Researcher: The target is the protein translation factor SUI1 homolog from a Thorarchaeota archaeon: MCPNCGLPTDLCVCETIAQEEARITVSIERRKWGRLTTIVEGFDKSIDLGDLATKLKAKLACGGAAKHGHIELQGDHRGVIGEVLAKLGFPDEMVQIDWSFVSTGRG

The starting binder is a nanobody: EVQLVESGGGLVQPGRSLTLSCAASGFAVEFAVTTWYRQAPGKQRELVAFIRNKRTFYADSVKGRFTISRDNAKNSIYLQMNSLRPEDTALYYCAAILLALLGSRDARLYWGQGTQVTVSS

In silico complex, binder last:
């Protein structure tokens, strides 16, 4: 048994816990016809992105999908996604939102 | 804020069954390792069972008698305890580790306050 988490040693993940500062990044990409897509990435491999995308789509009332290594959500959700992620178990301090994207008015 | 609240404990006769419930808030249970621990008087806390993604684990002492399950819609974790024995008497705790924090220094176990199970004739 691991002394830190109490899980069996072969199922313990404390070695990975000791090594890294966790970060999730949220950014915007412009897609076809000027539509905006929110990109969420940096998830640990243990996270089921399909399940997460389903929850995010429901809570944000938008379309989107899990892709290889990231999640895409239709629209610009930077204003609310931090709170939504926190309520799902992704604390605020691990989420970095890129506010540098500015719409050029083509939409 | 992460909170875990256990319920369903009580006094039961040997051979009977109980179902423990754990209501979680502040995270979605499918994005955590969710766990049942127990602590008998005078003993160290021990792992009973856990769910991580699609895998379950059971301590040898409860294997075949206890079943852990998860209801994502109710954001709850359950422990079905069958064929109870006096040695199962303990304070049972629900606990969780957020999967998102597994790669960080901030990983920690969040604990409920526990629910008492007493098995005696």
């Amino acid at each position: 048994m691991c002394p830190n988490c109490g899980l069996p040693t072969d199922l313990c993940v404390c070695e990975t816990i000791a090594q890294e500062e966790a970060r999730i990044t949220v950014s915007i990409e412009r897609r076809k016809w000027g539509r905006l897509t929110t990109i969420v990435e940096g998830f640990d491999k243990s996270i089921d992105l399909g399940d997460l995308a389903t929850k995010l789509k429901a809570k944000l009332a938008c379309g989107g999908a899990a892709k290889h290594g990231h999640i895409e959500l239709q629209g610009d959700h930077r204003g609310v996604i931090g709170e939504v992620l926190a309520k799902l178990g992704f604390p605020d301090e691990m989420v970095q939102i890129d506010w540098s994207f500015v719409s050029t008015g083509r939409g | 804020e992460v909170q875990l609240v256990e319920s369903g404990g009580g006094l039961v006769q040997p051979g009977r069954s109980l179902t423990l419930s754990c209501a979680a808030s502040g995270f979605a249970v499918e994005f955590a390792v969710t766990t049942w621990y127990r602590q008998a008087p005078g003993k160290q806390r021990e792992l009973v069972a856990f769910i991580r993604n699609k895998r379950t684990f059971y301590a040898d002492s409860v294997k075949g008698r206890f079943t852990i399950s998860r209801d994502n819609a109710k954001n709850s974790i359950y422990l079905q305890m069958n064929s109870l024995r006096p040695e199962d008497t303990a304070l049972y705790y629900c606990a969780a580790i957020l999967l998102a924090l597994l790669g960080s220094r901030d990983a920690r176990l969040y604990w409920g306050q526990g629910t008492q199970v007493t098995v005696s004739s």

Where do they meet?

Modeller: Numbering each chain sequentially, the binder's CDR1 loop sets F31 against target D51, L52 and F90. CDR3 reaches target I47 and the stretch from G89 to M94, while CDR2 covers target P8 and L11. All structures and binding effects here are predictions, not experimental results.

Researcher: How does E30D in the binder's CDR1 compare with the start?

Modeller: It probably performs far worse. E30 forms a salt bridge with target K55, whereas the variant has no reliable placement. Aspartate keeps the charge but is shorter, so reach may matter in this design.

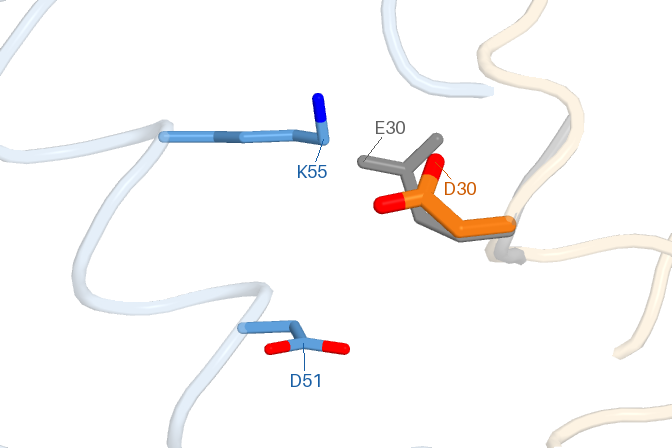
E30D is shown near target D51 and K55, with the old side chain gray, the new one orange and target residues blue. Dashes in these pictures mark polar contacts in a single prediction; the text counts only contacts that most of the models share.

Researcher: Does G103R in CDR3 compromise binding relative to the start?

Modeller: No, it is a predicted improvement and becomes the best design so far. Glycine only grazes target I17, while arginine forms a salt bridge with target D44, which seems to outweigh the like charge of nearby K45. Elsewhere, binder E30 and F31 gain packing against target K55, and binder Y37 against target C5, though binder L47 leaves target P8.

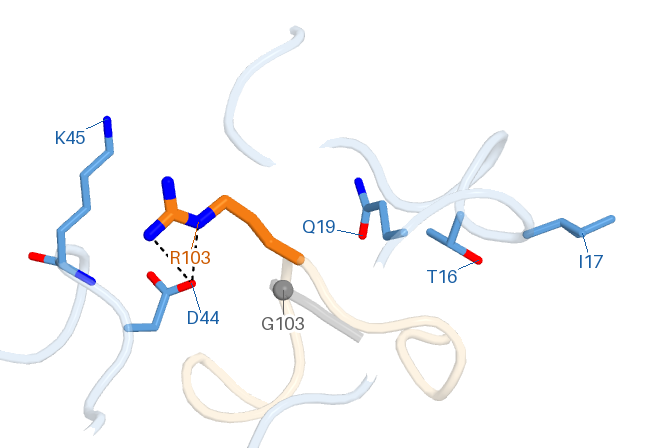
G103R is shown with target I17, D44 and K45.

Researcher: With R103 in place, can I order E30D without worrying about losing binding?

Modeller: Yes, binding should hold roughly steady, though E30 stays in the design. Aspartate keeps the salt bridge and packing with target K55, and also touches the like-charged target D51. The added contacts that come with R103 may make the shorter side chain tolerable.

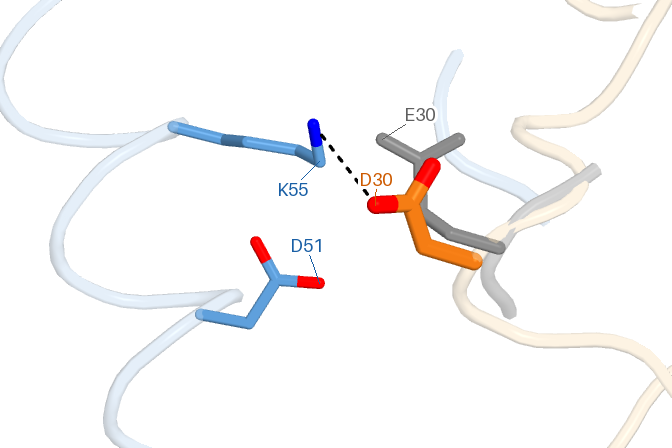
E30D is shown beside target D51 and K55.

Researcher: Could F31L in CDR1 weaken the interaction?

Modeller: Yes, weaker binding is predicted, so F31 stays. Its ring touches target D51, L52, K55, L88 and F90, while leucine reaches only L52. Binder A28 and L99 also lose packing. Leucine is hydrophobic too, but apparently too small to span this patch.

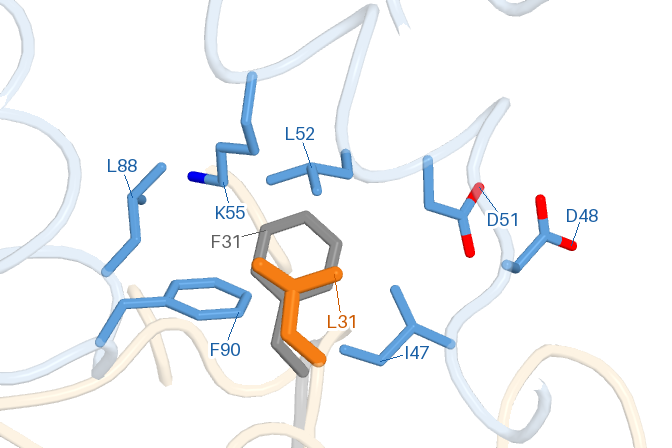
F31L is shown among target D51, L52, K55, L88 and F90.

Researcher: How does A100F in CDR3 compare with the best design so far?

Modeller: It probably underperforms, and is set aside. Alanine sits against target F90 and M94, and the variant cannot be placed with confidence. A spot that suits a methyl group may lack room for a ring.

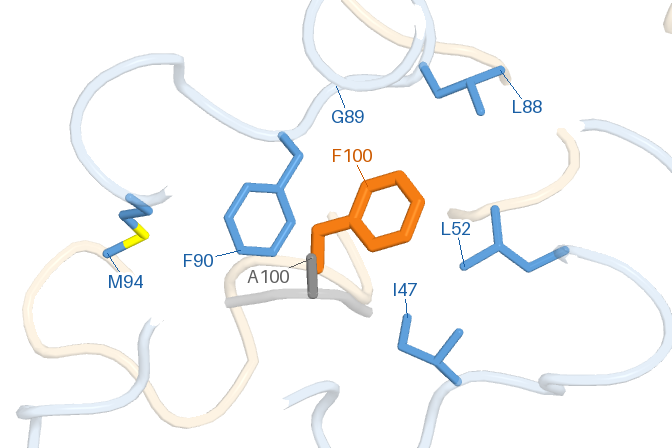
A100F is shown near target F90 and M94.

Researcher: Does F50V in CDR2 compromise binding?

Modeller: Yes, it is predicted to, so F50 remains. Phenylalanine covers target L7, P8 and L11, and the smaller valine misses P8. Binder Y37 also loses its hydrogen bond and packing with target C5, and binder I97 leaves target V13. New contacts from binder R55, F57 and L102 apparently do not compensate.

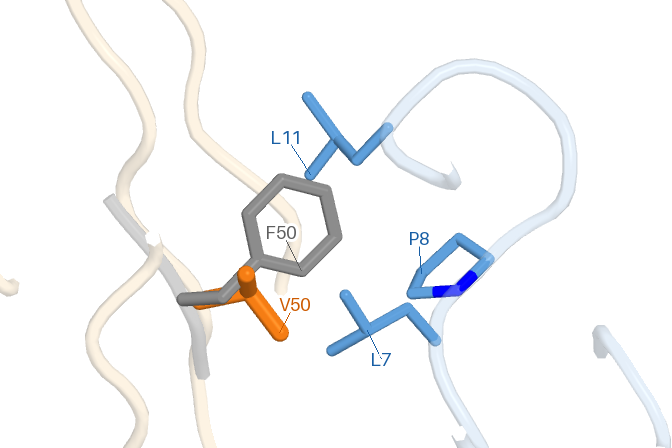
F50V is shown with target L7, P8 and L11.

Researcher: Can I order E30R in CDR1 with I97Y and A107M in CDR3 without losing binding?

Modeller: No, predicted binding drops sharply, and none is kept. Beforehand, E30 pairs with target K55, while I97 and A107 touch target V13. No dependable complex emerges afterward. Arginine could repel K55, or the larger CDR3 residues could crowd V13, but their effects cannot be separated.

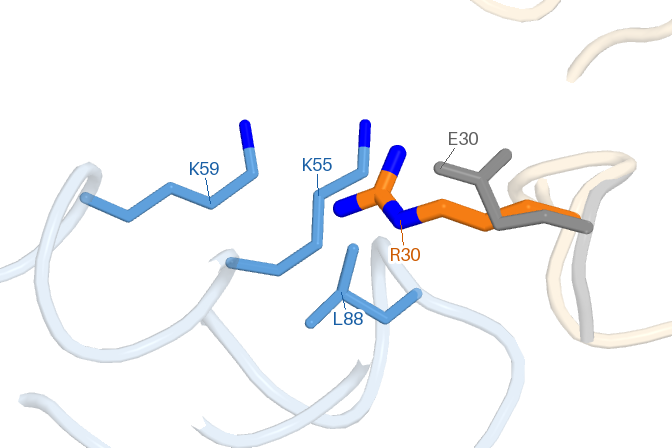
E30R is shown near target K55, K59 and L88, with the variant laid onto the earlier design's pose.

Researcher: Could L98N in CDR3 weaken the interaction?

Modeller: Yes, it is expected to weaken it greatly, so L98 stays. Leucine lies against target G89, and the variant's position is uncertain. Glycine leaves a shallow surface that a hydrophobic side chain can cover, which the polar asparagine may do poorly.

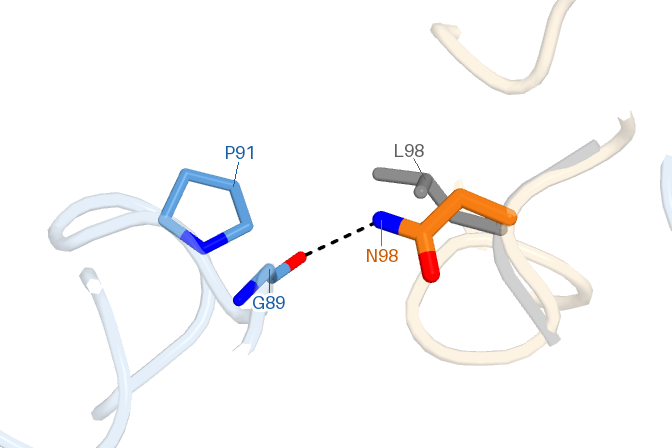
L98N is shown beside target G89 and P91.

Researcher: How does the neighbouring change L99R compare?

Modeller: It probably falls far below the best design so far. The retained L99 makes a hydrophobic contact with target I47, while the arginine variant finds no convincing fit. Holding a charge against isoleucine, away from water, is plausibly costly.

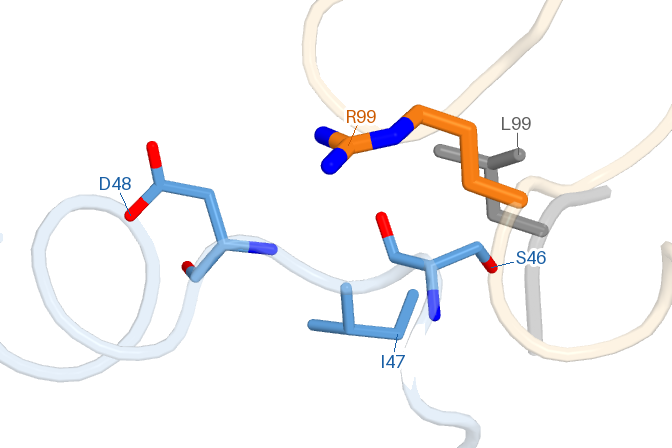
L99R is overlaid on the earlier design's pose near target S46, I47 and D48.

Researcher: Does R103Y in CDR3 compromise binding?

Modeller: Yes, modelled binding is worse, and R103 stays. Tyrosine trades the salt bridge with target D44 for a hydrogen bond to the backbone of target D10. Since glycine also trails arginine, the charge pair appears to be what helps here.

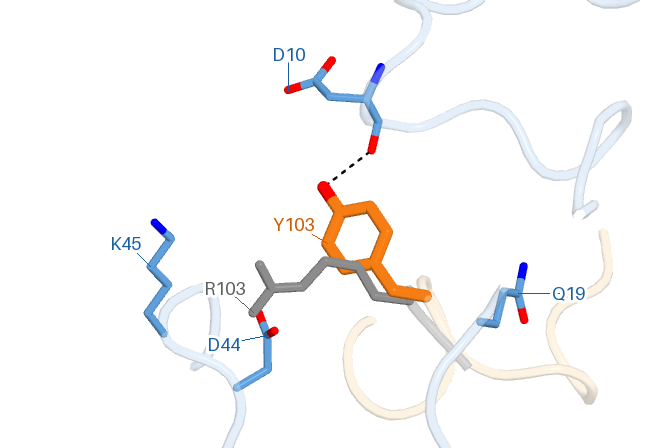
R103Y is shown with target D10, D44 and K45.

Researcher: Can I order F31I in CDR1 without risking binding?

Modeller: No, a large drop is predicted, so F31 remains. Its broad contact around target L52 and F90 gives way to an unresolved complex. Isoleucine branches close to the backbone and may fit this patch even less well than leucine.

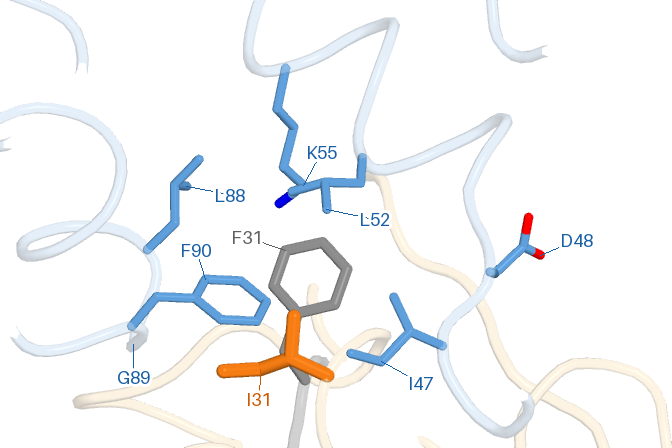
F31I is shown among target L52, K55, L88 and F90.

Researcher: Could F31L, R52I and L109P, one in each CDR, weaken the interaction?

Modeller: Unlikely; together they are predicted to strengthen it, and all three carry forward. L31 again reaches only target L52. Binder I52 touches target L11 as arginine did, P109 only brushes the target as leucine did, and binder L99 gains contact with target S46.

An uncharged isoleucine may suit L11 better, and proline may stiffen CDR3. The contacts do not settle which change offsets F31L, which is unfavorable alone.

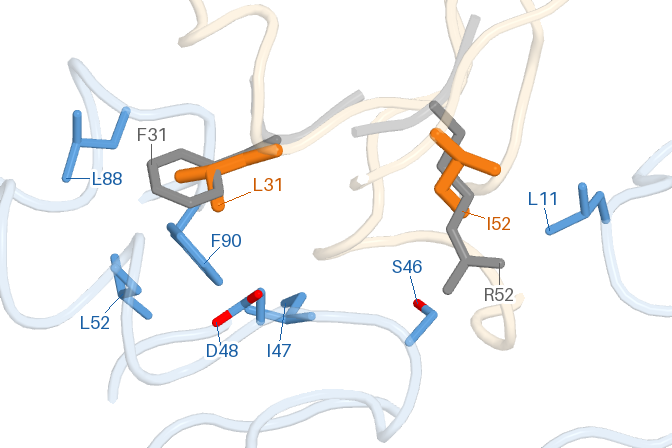
F31L and R52I are shown with target L11, L52 and F90.

Researcher: How does A107L in CDR3 compare with this new design?

Modeller: It probably does worse, so A107 stays. Alanine rests on target V13, whereas leucine only skims V13 and I17. Binder K54 gains a salt bridge with target D48, but losses include the backbone hydrogen bond between binder A28 and target L88. The extra bulk may shift the whole binder.

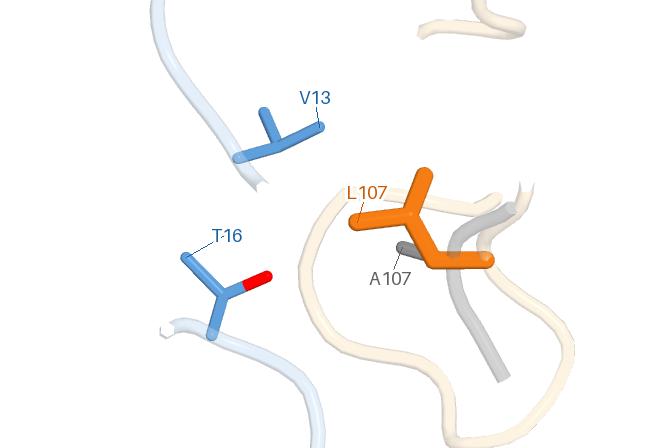
A107L is shown near target V13 and T16.

Researcher: Does L99H in CDR3 compromise binding?

Modeller: Yes, severely in the prediction, and it is dropped. Leucine now lies against target S46 and I47, while histidine yields no trustworthy arrangement. As with arginine, a more polar side chain seems a poor partner for I47.

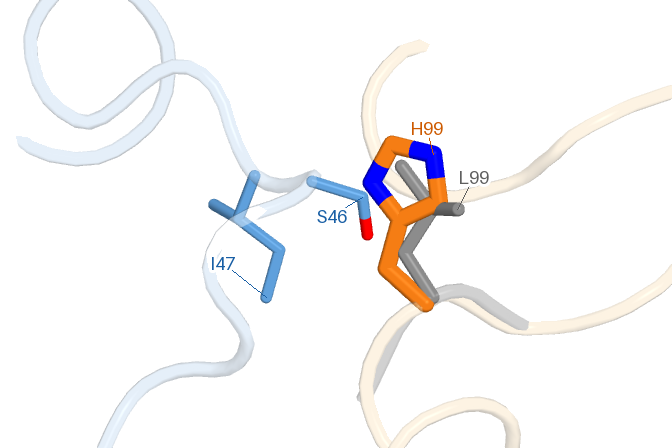
L99H is overlaid on the earlier design's pose beside target S46 and I47.

Researcher: Can I order E30Y and L31M in CDR1 with R55Y in CDR2 and keep binding?

Modeller: No, binding is expected to fall steeply, so none carries forward. E30 and R55 form salt bridges with target K55 and D10, respectively, and L31 touches target L52. The variant has no clear placement. Removing both charge pairs is a plausible cause, though methionine could contribute.

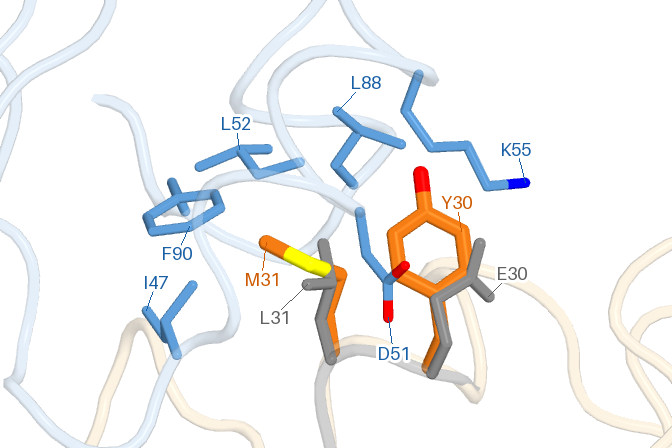
L31M and E30Y are overlaid on the earlier design's pose near target D51, L52 and K55.

Researcher: Could L31F in CDR1 weaken the interaction?

Modeller: Unlikely; predicted binding strengthens, making this the best design so far. Where leucine touches only target L52, the ring also reaches I47, D51, K55 and F90. Phenylalanine thus beats leucine with or without binder I52 and P109, which shows that a successful combination can hide an unfavorable change.

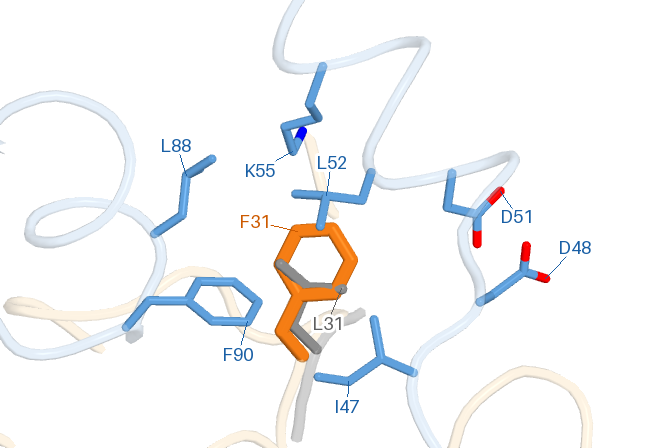
L31F is shown among target I47, D51, L52, K55 and F90.

Researcher: How does F31H in CDR1 with A100Y and P109L in CDR3 compare?

Modeller: It probably performs far worse, and none is adopted. F31 and A100 both lean on target F90, while P109 hardly meets target V13. The variant's contacts cannot be assigned reliably. A polar ring at 31 and bulk at 100 are both suspects, but no change is isolated.

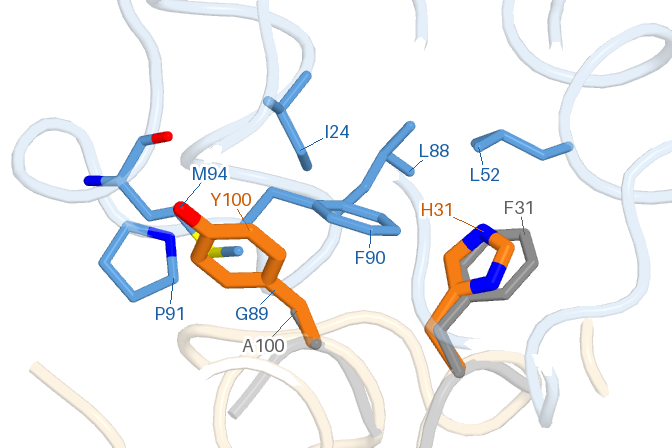
F31H and A100Y are overlaid on the earlier design's pose near target L52, F90 and M94.

Researcher: Does A28V in CDR1 with R105I and R108W in CDR3 compromise binding?

Modeller: Yes, a large loss is predicted, and the variant is set aside. V28 keeps alanine's packing and backbone hydrogen bond with target L88 and adds contact with target K55. I105 reaches target A18, where arginine had no lasting partner, and W108 loses a faint touch on target V13. These contacts do not explain the drop.

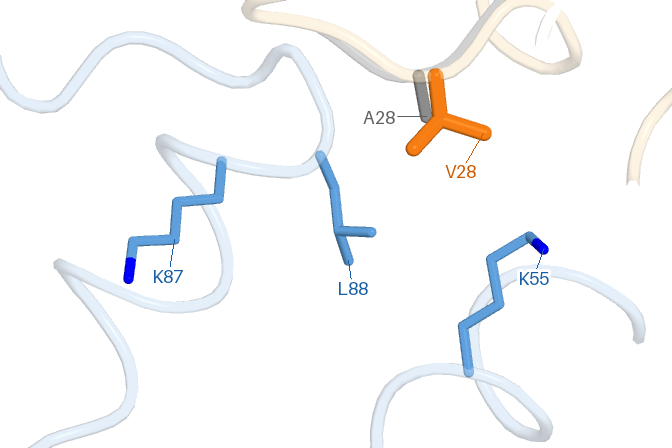
A28V is shown with target K55, K87 and L88.

Researcher: Which design is best overall?

Modeller: The one carrying R52I, G103R and L109P: EVQLVESGGGLVQPGRSLTLSCAASGFAVEFAVTTWYRQAPGKQRELVAFIINKRTFYADSVKGRFTISRDNAKNSIYLQMNSLRPEDTALYYCAAILLALLRSRDARPYWGQGTQVTVSS

It is predicted to bind far better than the start, with moderate confidence in the interface.

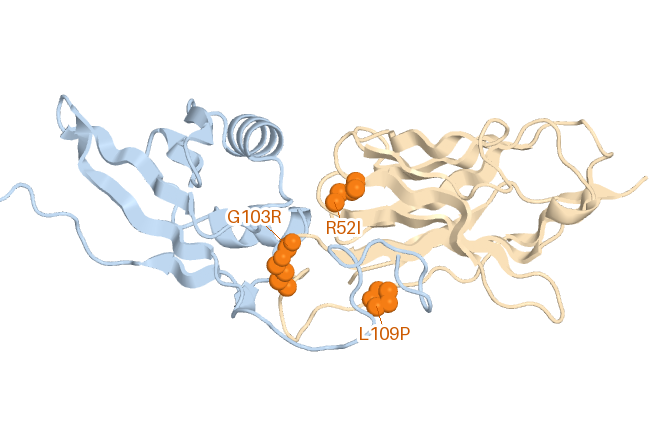
The whole final complex is shown with the target pale blue, the binder pale orange and the side chains that differ from the start as orange spheres.

Researcher: What does this target want from a binder?

Modeller: The predictions favor a hydrophobic interface with closely fitting side chains. On the binder, that means phenylalanine at 31 over target L52 and F90, phenylalanine at 50 over target L7, P8 and L11, and leucines at 98 and 99 against target G89 and I47. Small alanines suit 100, against target F90 and M94, and 107, against target V13.

They also favor charge pairs: arginine at 103 for target D44, and an acid at 30 for target K55, with glutamate the safer choice. Binder I52 and P109 are supported only as a pair. They disfavor replacing the rings at 31 or 50 with smaller aliphatic residues, putting polar residues at 98 or 99, and adding bulk at 100 or 107.